# Fitting an antibody Fv to a nucleotidyl transferase domain

A surface that mixes oily and charged side chains poses a double problem: a binder must cover the nonpolar groups without leaving a charge buried and unpaired. The target here, a polymerase nucleotidyl transferase domain-containing protein from Pseudomonadota, presents such a surface along a helix and its neighbouring strand and loops.

Target sequence: MKPSVALAANREAIRRVVESHRARNARVFGSVIHGDDTEDSDLDILIDPTPETTLFDIGAIRHELLQLLGVPVDVLTPKALPEKFRATILAEAVPV

Starting design: VH: QVELVQSGAEVKKPGESLKISCKGSGYLFLNYLLGWVRQAPGKGLEWMGIIDRILSEARYSPSFQGQVTISADKSISTAYLQWSSLKASDTAMYYCATIGGKSLGIVYWGQGTLVTVSS VL: DIALTQPASVSGSPGQSITISCTGTSSDIGGNDKVSWYQQHPGKAPKLMIYDVSKRPSGVSNRFSGSKSGNTASLTISGLQAEDEADYYCSSIDFSLDVMVFGGGTKLTVL

Predicted starting complex, target first:
Amino acid sequence: MKPSVALAANREAIRRVVESHRARNARVFGSVIHGDDTEDSDLDILIDPTPETTLFDIGAIRHELLQLLGVPVDVLTPKALPEKFRATILAEAVPV
Amino acid sequence: QVELVQSGAEVKKPGESLKISCKGSGYLFLNYLLGWVRQAPGKGLEWMGIIDRILSEARYSPSFQGQVTISADKSISTAYLQWSSLKASDTAMYYCATIGGKSLGIVYWGQGTLVTVSS
Amino acid sequence: DIALTQPASVSGSPGQSITISCTGTSSDIGGNDKVSWYQQHPGKAPKLMIYDVSKRPSGVSNRFSGSKSGNTASLTISGLQAEDEADYYCSSIDFSLDVMVFGGGTKLTVL
């Protein structure tokens, strides 16, 4: 299954997983928003952590989204984006 | 399948520095958090800390904050545990461990690195 | 030093059932279902036996089961066998402190 198909079928569930682990503003970037994802692509999710968000929260988001969607999921924060691409990715990212 | 291979045993004196390594391989390794667990001789397991190699962020158990540095080199899929000045009480087996994937339990453990610190 | 409380040792005869307890607080065992159990034979790395309170990884015998109530998790081993003799550790996650917490370990002896 392509990540774009999994996203389209599960938007609300994805938001709930992210918010249940004390993060916000789930967005998608990468091949899914450019329409060139394949069955081998990852779903690239960008989140805004709160001051309380832990690395175990982020690990739990990755684990639960993998179980929910059956596709590999990358979960990143704005700070973790490569600096030379950060502004572009942030401008292009689309809300889940 | 993930495999974790740790660097070899070390014999050191108090005050010396040390950096031990954990090299990971296997499918989806990039999605795992990598943790370090200490086990002193005859004692139980102790959580030291974790690094998220995707986010390049580390967090430490309160008992180990400021005592060690956890780092990673993404280009060679390797994480590190480092002391600037070893103490005799650092004598222990050190395991690297994966967190994530199917569960937040530790599914894959390295073989361990025995560190002996004695004068 | 944050640790979950386990009995230091338990024992049982072959074929019997035993239960190992693991007690924490509302911030770890009581606060979520990320509870795991590990088996460690002498000289070896630990092995995951139970995750998410009660689930078994592939290849782990159904003689191993887990549960929790309130702040206490339990590992039950039925049909006890000589190879079950090992140290057993529980673990939980305190999401607020961003730490994994281990129990002190329980030595299981099969008599």

Every structure described, and every gain, loss or neutral effect, is a computational estimate rather than a measurement. The prefixes H: and L: mark the antibody's heavy and light chains, and unprefixed residues belong to the target. Numbering runs sequentially along each chain.

In the starting model, Phe56 lies among H:Trp47, H:Ile50, H:Ile99, L:Ile93, L:Phe95 and L:Met100. CDR-H2 covers Leu55 and reaches Arg62 and Leu76, while CDR-H3 runs past Gly59, Ala60 and His63. Each mutant is compared with the baseline, the best design so far.

## 1. H:Leu55Phe

H:Leu55Phe gives a predicted loss and is not kept. The original CDR-H2 leucine rests against Ile58, Leu76 and Ala80. Phenylalanine is also nonpolar, but its broad, rigid ring may not fit that space. The mutant cannot be placed reliably on the target, so crowding remains an inference.

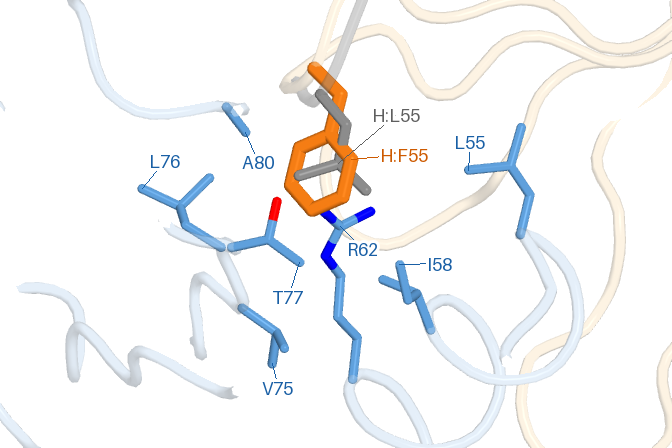
H:Leu55Phe is shown near Ile58, Leu76 and Ala80, with the old side chain gray, the new one orange and target residues blue. Only one of the repeated predictions is pictured each time, with dashes for its possible hydrogen bonds; the discussion ignores those that don't recur across predictions.

## 2. H:Leu55Gln

With H:Leu55Gln, predicted affinity is about the same, and the baseline stands. Glutamine gives up the packing against Ile58, Leu76 and Ala80 but forms a hydrogen bond to Thr77. A flexible polar side chain can apparently trade one kind of contact for another here.

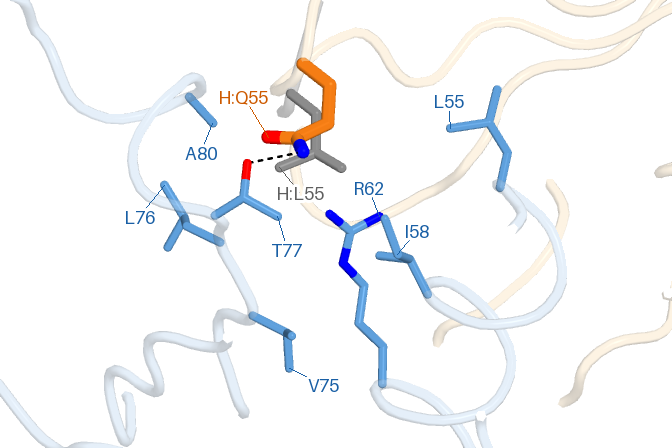
H:Leu55Gln appears with Ile58, Leu76, Thr77 and Ala80.

## 3. H:Asp52Glu

The H:Asp52Glu mutant ranks worse, so aspartate stays. This CDR-H2 residue lies against Leu55 and forms a salt bridge with Arg62. Glutamate preserves the charge but adds a methylene group. Although its modelled position is uncertain, the result suggests that the reach of the acid matters.

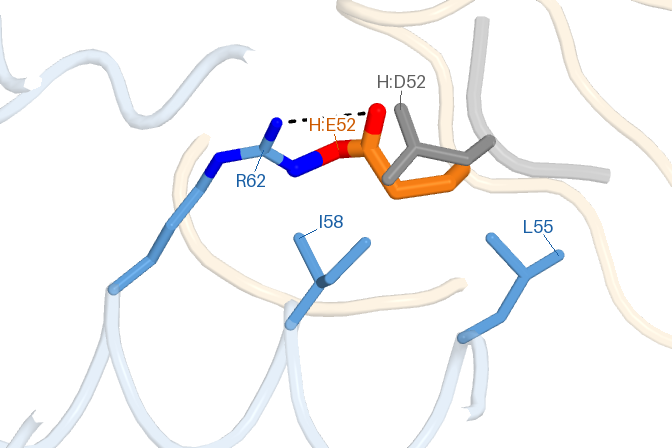
H:Asp52Glu is drawn beside Leu55, Ile58 and Arg62.

## 4. H:Leu28Gly and L:Met100Ile

Together, H:Leu28Gly and L:Met100Ile leave computed binding essentially level, and neither is retained. In CDR-H1, the leucine has no stable contact, and glycine only grazes Leu66. In CDR-L3, isoleucine meets Phe56 as methionine does.

Elsewhere, H:Tyr27, H:Asn31 and H:Tyr32 settle against Leu66, Arg62 and His63, respectively, while L:Asp98 loses its hydrogen bond to the Leu55 backbone. These shifts may offset one another.

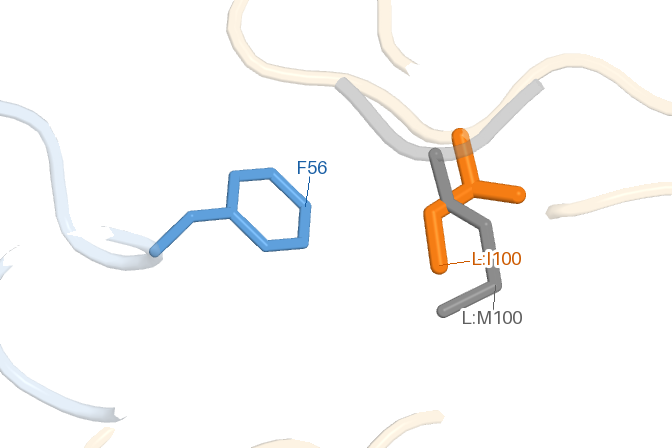
L:Met100Ile is shown next to Phe56.

## 5. H:Ile50Met and H:Asp52Gln

Combining H:Ile50Met with H:Asp52Gln brings a large predicted loss, and both are dropped. In the baseline CDR-H2, the isoleucine covers Leu55 and Phe56, and the aspartate pairs with Arg62. Neutral glutamine cannot preserve that salt bridge, and methionine replaces a branched shape with a more flexible one. Either could contribute, and there is no dependable mutant structure to consult.

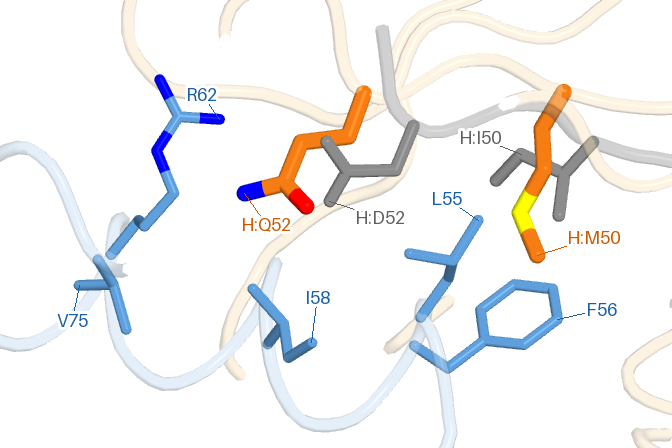
H:Ile50Met and H:Asp52Gln appear with Leu55, Phe56 and Arg62.

## 6. H:Leu33Gly and H:Ile54Asp

The mutant carrying H:Leu33Gly and H:Ile54Asp is much less likely to bind, by the model. H:Leu33 in CDR-H1 normally covers Gly59, and H:Ile54 in CDR-H2 contacts Leu76. The new arrangement is unresolved, but glycine plausibly leaves a cavity, while aspartate would bring a charge to a nonpolar contact. The baseline keeps both original residues.

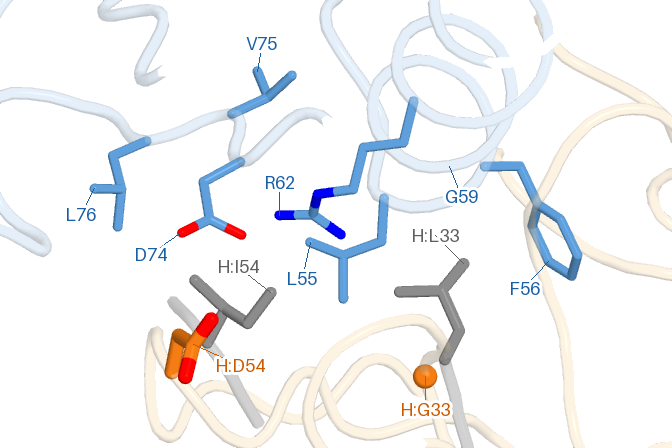
H:Leu33Gly and H:Ile54Asp are overlaid on the baseline pose near Gly59, Arg62 and Leu76.

## 7. H:Asn31Met and L:Asp98Phe

Computed binding goes down sharply with H:Asn31Met and L:Asp98Phe, so neither is carried forward. The CDR-H1 asparagine only brushes Arg62, Val73 and Asp74. The CDR-L3 aspartate sits against Thr54 and Leu55 and hydrogen-bonds to the backbone of Leu55 and Phe56.

Backbone amides at the start of a helix suit a carboxylate, and phenylalanine cannot take over that role. This is a plausible cause, but the mutant has no reliable placement and methionine may share the blame.

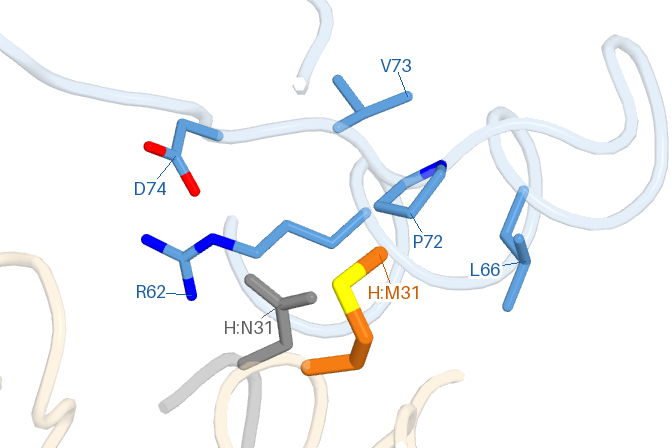
H:Asn31Met is drawn with Arg62, Val73 and Asp74.

## 8. H:Arg59Phe

On its own, H:Arg59Phe ranks far worse and is set aside. The CDR-H2 arginine lies against Leu55 without forming a salt bridge to the target. An aromatic ring may be unable to reproduce the fit of its slender chain and water-compatible tip. With the mutant's geometry uncertain, the contacts do not fully explain so large an effect.

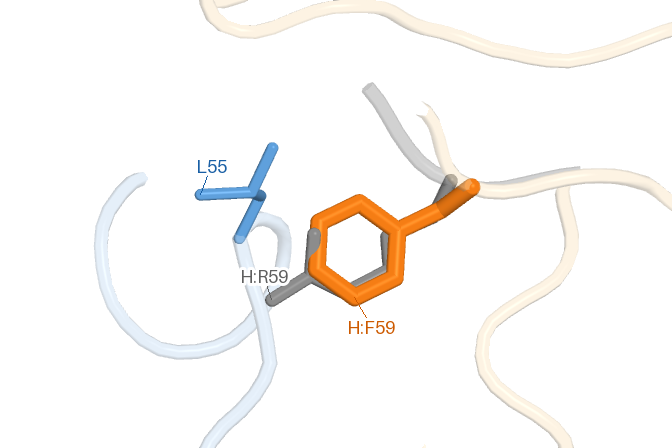
H:Arg59Phe is shown beside Leu55.

## 9. H:Ser96Gly

L:Ser96Gly is neutral in the prediction, and the baseline is unchanged. This CDR-L3 serine makes only glancing contact with Arg22, and glycine makes no persistent contact at all. The hydroxyl group therefore seems to contribute little.

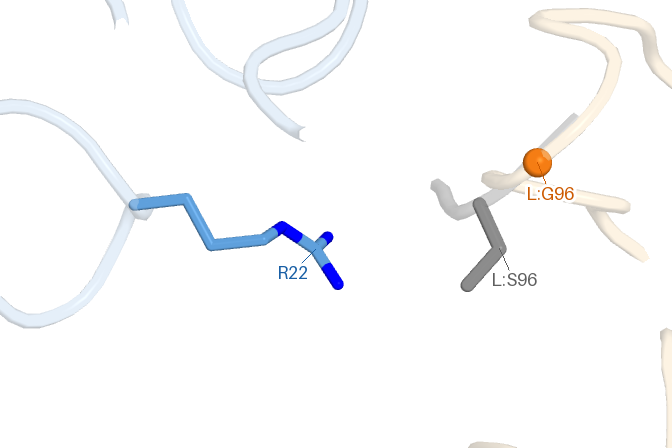
L:Ser96Gly appears with Arg22.

## 10. H:Leu33Lys and L:Asp98Leu

Predicted affinity is far lower with H:Leu33Lys and L:Asp98Leu, and the pair is discarded. Lysine would put a charge where leucine covers Gly59. On the light chain, leucine cannot accept the hydrogen bonds that aspartate receives from the Leu55 and Phe56 backbone. Both mismatches are inferred from the baseline, because the mutant's binding mode is unclear.

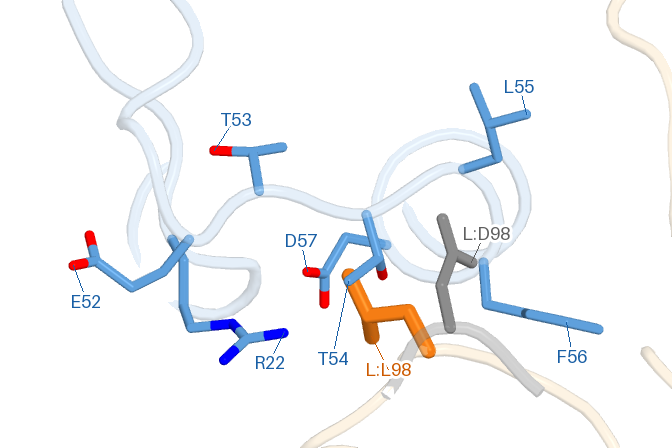
L:Asp98Leu is superimposed on the baseline pose near Thr54, Leu55 and Phe56.

## 11. H:Arg59Phe and L:Asp98Leu

Pairing H:Arg59Phe with L:Asp98Leu produces a large predicted loss, leaving the baseline in place. Both original residues contact Leu55, and the mutant yields no trustworthy complex. Since H:Arg59Phe alone already ranks far worse, this comparison cannot establish the separate cost of removing the aspartate's hydrogen bonds.

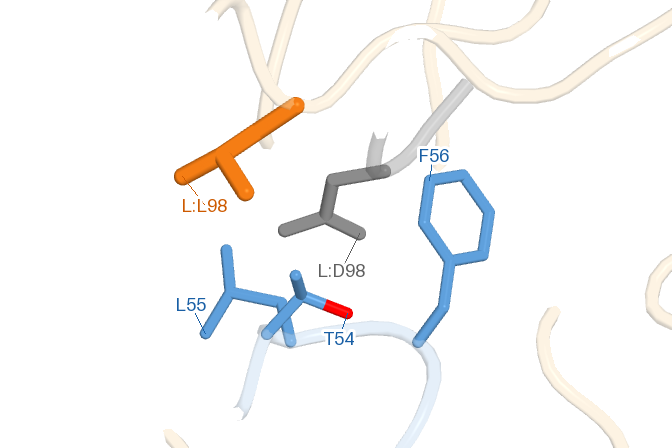
L:Asp98Leu is drawn with Thr54, Leu55 and Phe56.

## 12. H:Leu55Phe and H:Gly101Leu

With H:Leu55Phe and H:Gly101Leu, the design ranks far worse and is not retained. The CDR-H2 change again replaces the leucine facing Ile58, Leu76 and Ala80. In CDR-H3, the glycine lies just within reach of His63 and Leu66.

The drop exceeds that of H:Leu55Phe alone, suggesting an added cost from H:Gly101Leu. A side chain there might crowd the helix or restrict the loop, though the modelled structure is too uncertain to tell.

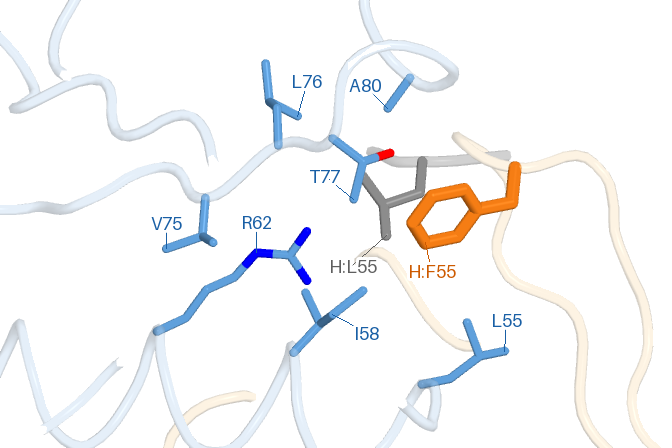
H:Leu55Phe appears among Ile58, Leu76 and Ala80.

## 13. H:Asn31Arg and L:Asp98Glu

H:Asn31Arg and L:Asp98Glu together give a large predicted gain, and this mutant becomes the baseline. Where asparagine merely skims the surface, arginine forms salt bridges with Asp42 and Asp74. On the light chain, glutamate keeps the hydrogen bond to the Leu55 backbone, loses the one to Phe56, and rests against Thr54 and Phe56. H:Leu28 also gains packing with Leu66, and L:Phe95 with Arg22.

A long cation reaching an acidic patch is an attractive explanation, but neither change is tested alone, so the credit belongs to the pair.

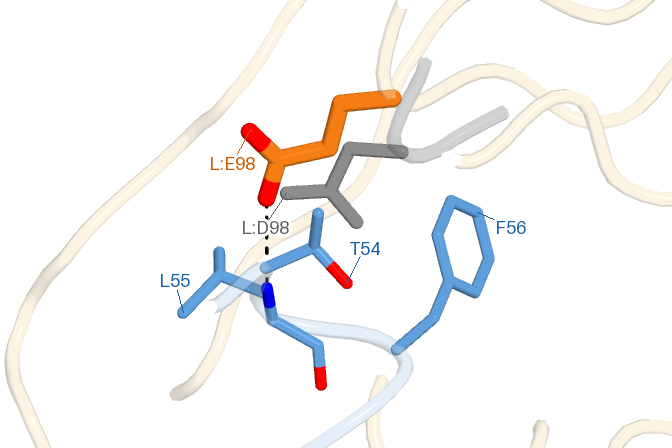
L:Asp98Glu is shown with Thr54, Leu55 and Phe56.

## 14. H:Tyr27Leu and H:Lys102Ser

Computed binding goes up with H:Tyr27Leu and H:Lys102Ser, and both join the baseline. In CDR-H1, tyrosine lies against Pro72, whereas leucine has no lasting target contact. In CDR-H3, lysine only grazes His63, whereas serine fits against Glu64.

H:Arg31 also gains a hydrogen bond to the Val73 backbone, while H:Leu104 loses its packing with Ala60. The smaller side chains may let the loops settle differently, although their individual effects cannot be separated.

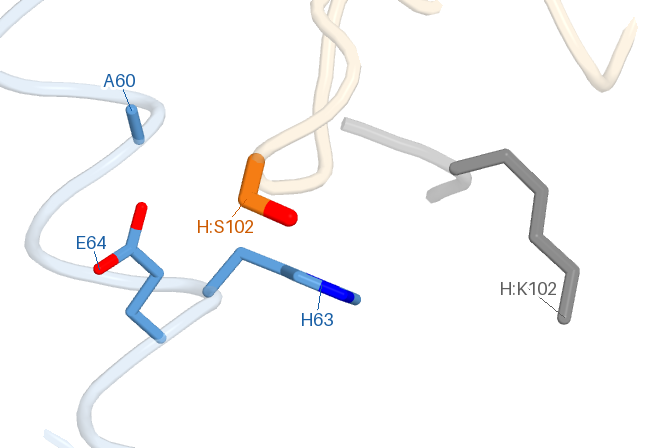
H:Lys102Ser appears near Ala60, His63 and Glu64, with the previous binder overlaid on the new pose.

## 15. H:Gly101Asn

H:Gly101Asn lowers predicted affinity, so glycine remains. In the current baseline it lightly touches Ala60 and His63, and asparagine retains only the faint His63 contact. Packing also disappears between H:Leu33 and Leu55 and between H:Ser102 and Glu64. Together with mutant 12, this suggests that a side chain here disturbs the surrounding fit.

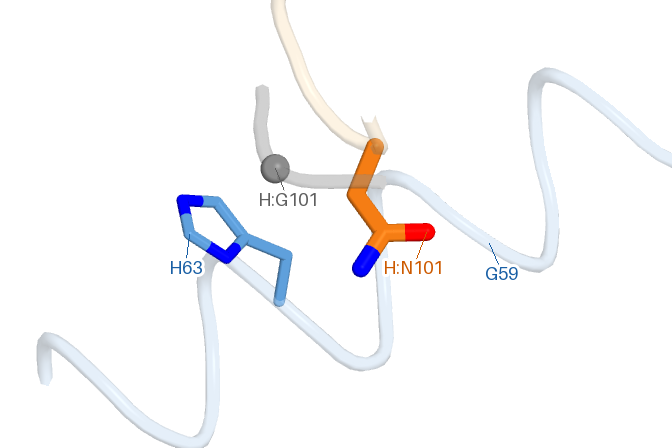
H:Gly101Asn is drawn beside Gly59 and His63.

## 16. H:Arg53Phe

The H:Arg53Phe mutant ranks better and becomes the baseline. Neither side chain at this CDR-H2 position makes sustained contact with the target, so the contacts do not explain the result. An indirect effect on loop shape or local charge is possible.

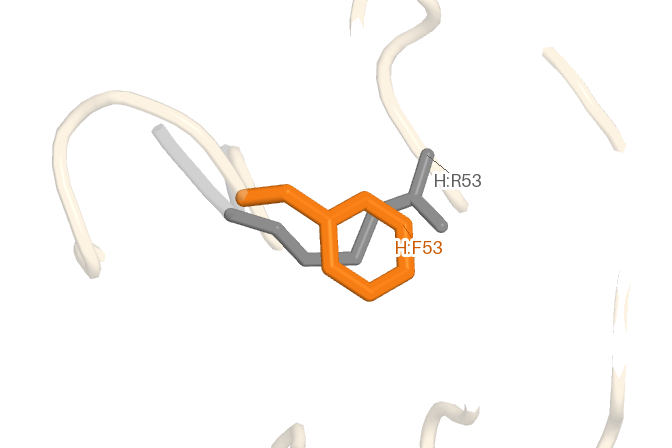
H:Arg53Phe is shown with no target residue close enough to draw.

## 17. H:Ile50Val and H:Glu57Lys

H:Ile50Val with H:Glu57Lys makes no appreciable difference to predicted affinity, and neither is adopted. Isoleucine covers Leu55 and Phe56, while the shorter valine scarcely reaches Leu55. Further along CDR-H2, lysine lies against Leu55 as glutamate does. That contact may depend more on the side chain's methylene groups than on its charge, though opposing effects of the two changes could also cancel.

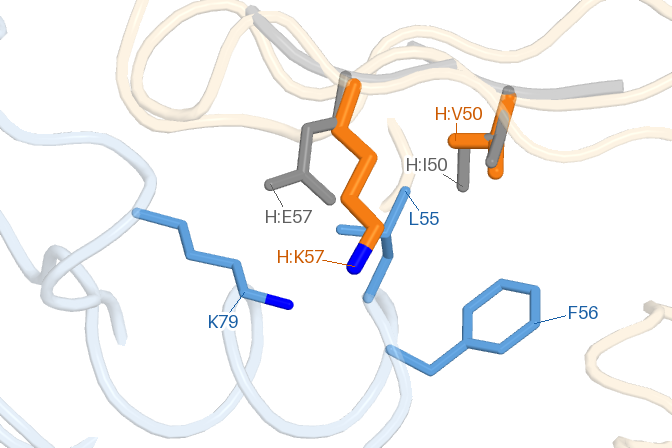
H:Ile50Val and H:Glu57Lys appear with Leu55, Phe56 and Lys79.

## The resulting design

Mutant 16 is the best overall and ranks far better than the start, with a confidently predicted interface. It carries H:Tyr27Leu, H:Asn31Arg, H:Arg53Phe, H:Lys102Ser and L:Asp98Glu.

Final sequence: VH: QVELVQSGAEVKKPGESLKISCKGSGLLFLRYLLGWVRQAPGKGLEWMGIIDFILSEARYSPSFQGQVTISADKSISTAYLQWSSLKASDTAMYYCATIGGSSLGIVYWGQGTLVTVSS VL: DIALTQPASVSGSPGQSITISCTGTSSDIGGNDKVSWYQQHPGKAPKLMIYDVSKRPSGVSNRFSGSKSGNTASLTISGLQAEDEADYYCSSIDFSLEVMVFGGGTKLTVL

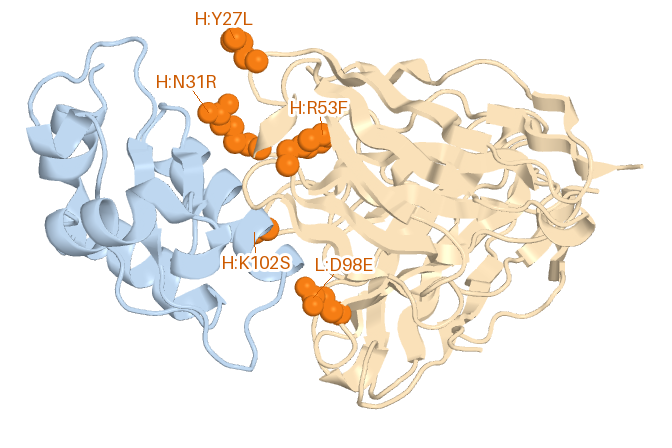
The whole complex is shown with the target pale blue, the binder pale orange and the side chains that differ from the start as orange spheres.

## What this target wants from a binder

The predictions favor a nonpolar enclosure around Leu55 and Phe56, built from H:Leu33, H:Trp47, H:Ile50, H:Ile99, H:Leu104 and L:Ile93, with the long side chains of H:Glu57 and H:Arg59 also against Leu55. Aliphatic H:Ile54 and H:Leu55 extend the cover to Leu76, although glutamine can stand in for H:Leu55.

Around this core, the models prefer charges of suitable reach: short H:Asp52 for Arg62, long H:Arg31 for Asp42 and Asp74, and a carboxylate such as L:Glu98 for the backbone at the start of the helix. They also favor small residues at H:Gly101 and H:Ser102, and H:Phe53 for reasons that remain unclear. Support for H:Leu27, H:Arg31, H:Ser102 and L:Glu98 comes only from paired changes.

Single changes argue against phenylalanine in place of H:Leu55 or H:Arg59, a longer acid at H:Asp52, and added bulk at H:Gly101. With less certainty, paired changes warn against neutralizing H:Asp52, replacing the acid at L:98 with a hydrophobe, removing the side chain of H:Leu33, or putting a charge at H:Leu33 or H:Ile54.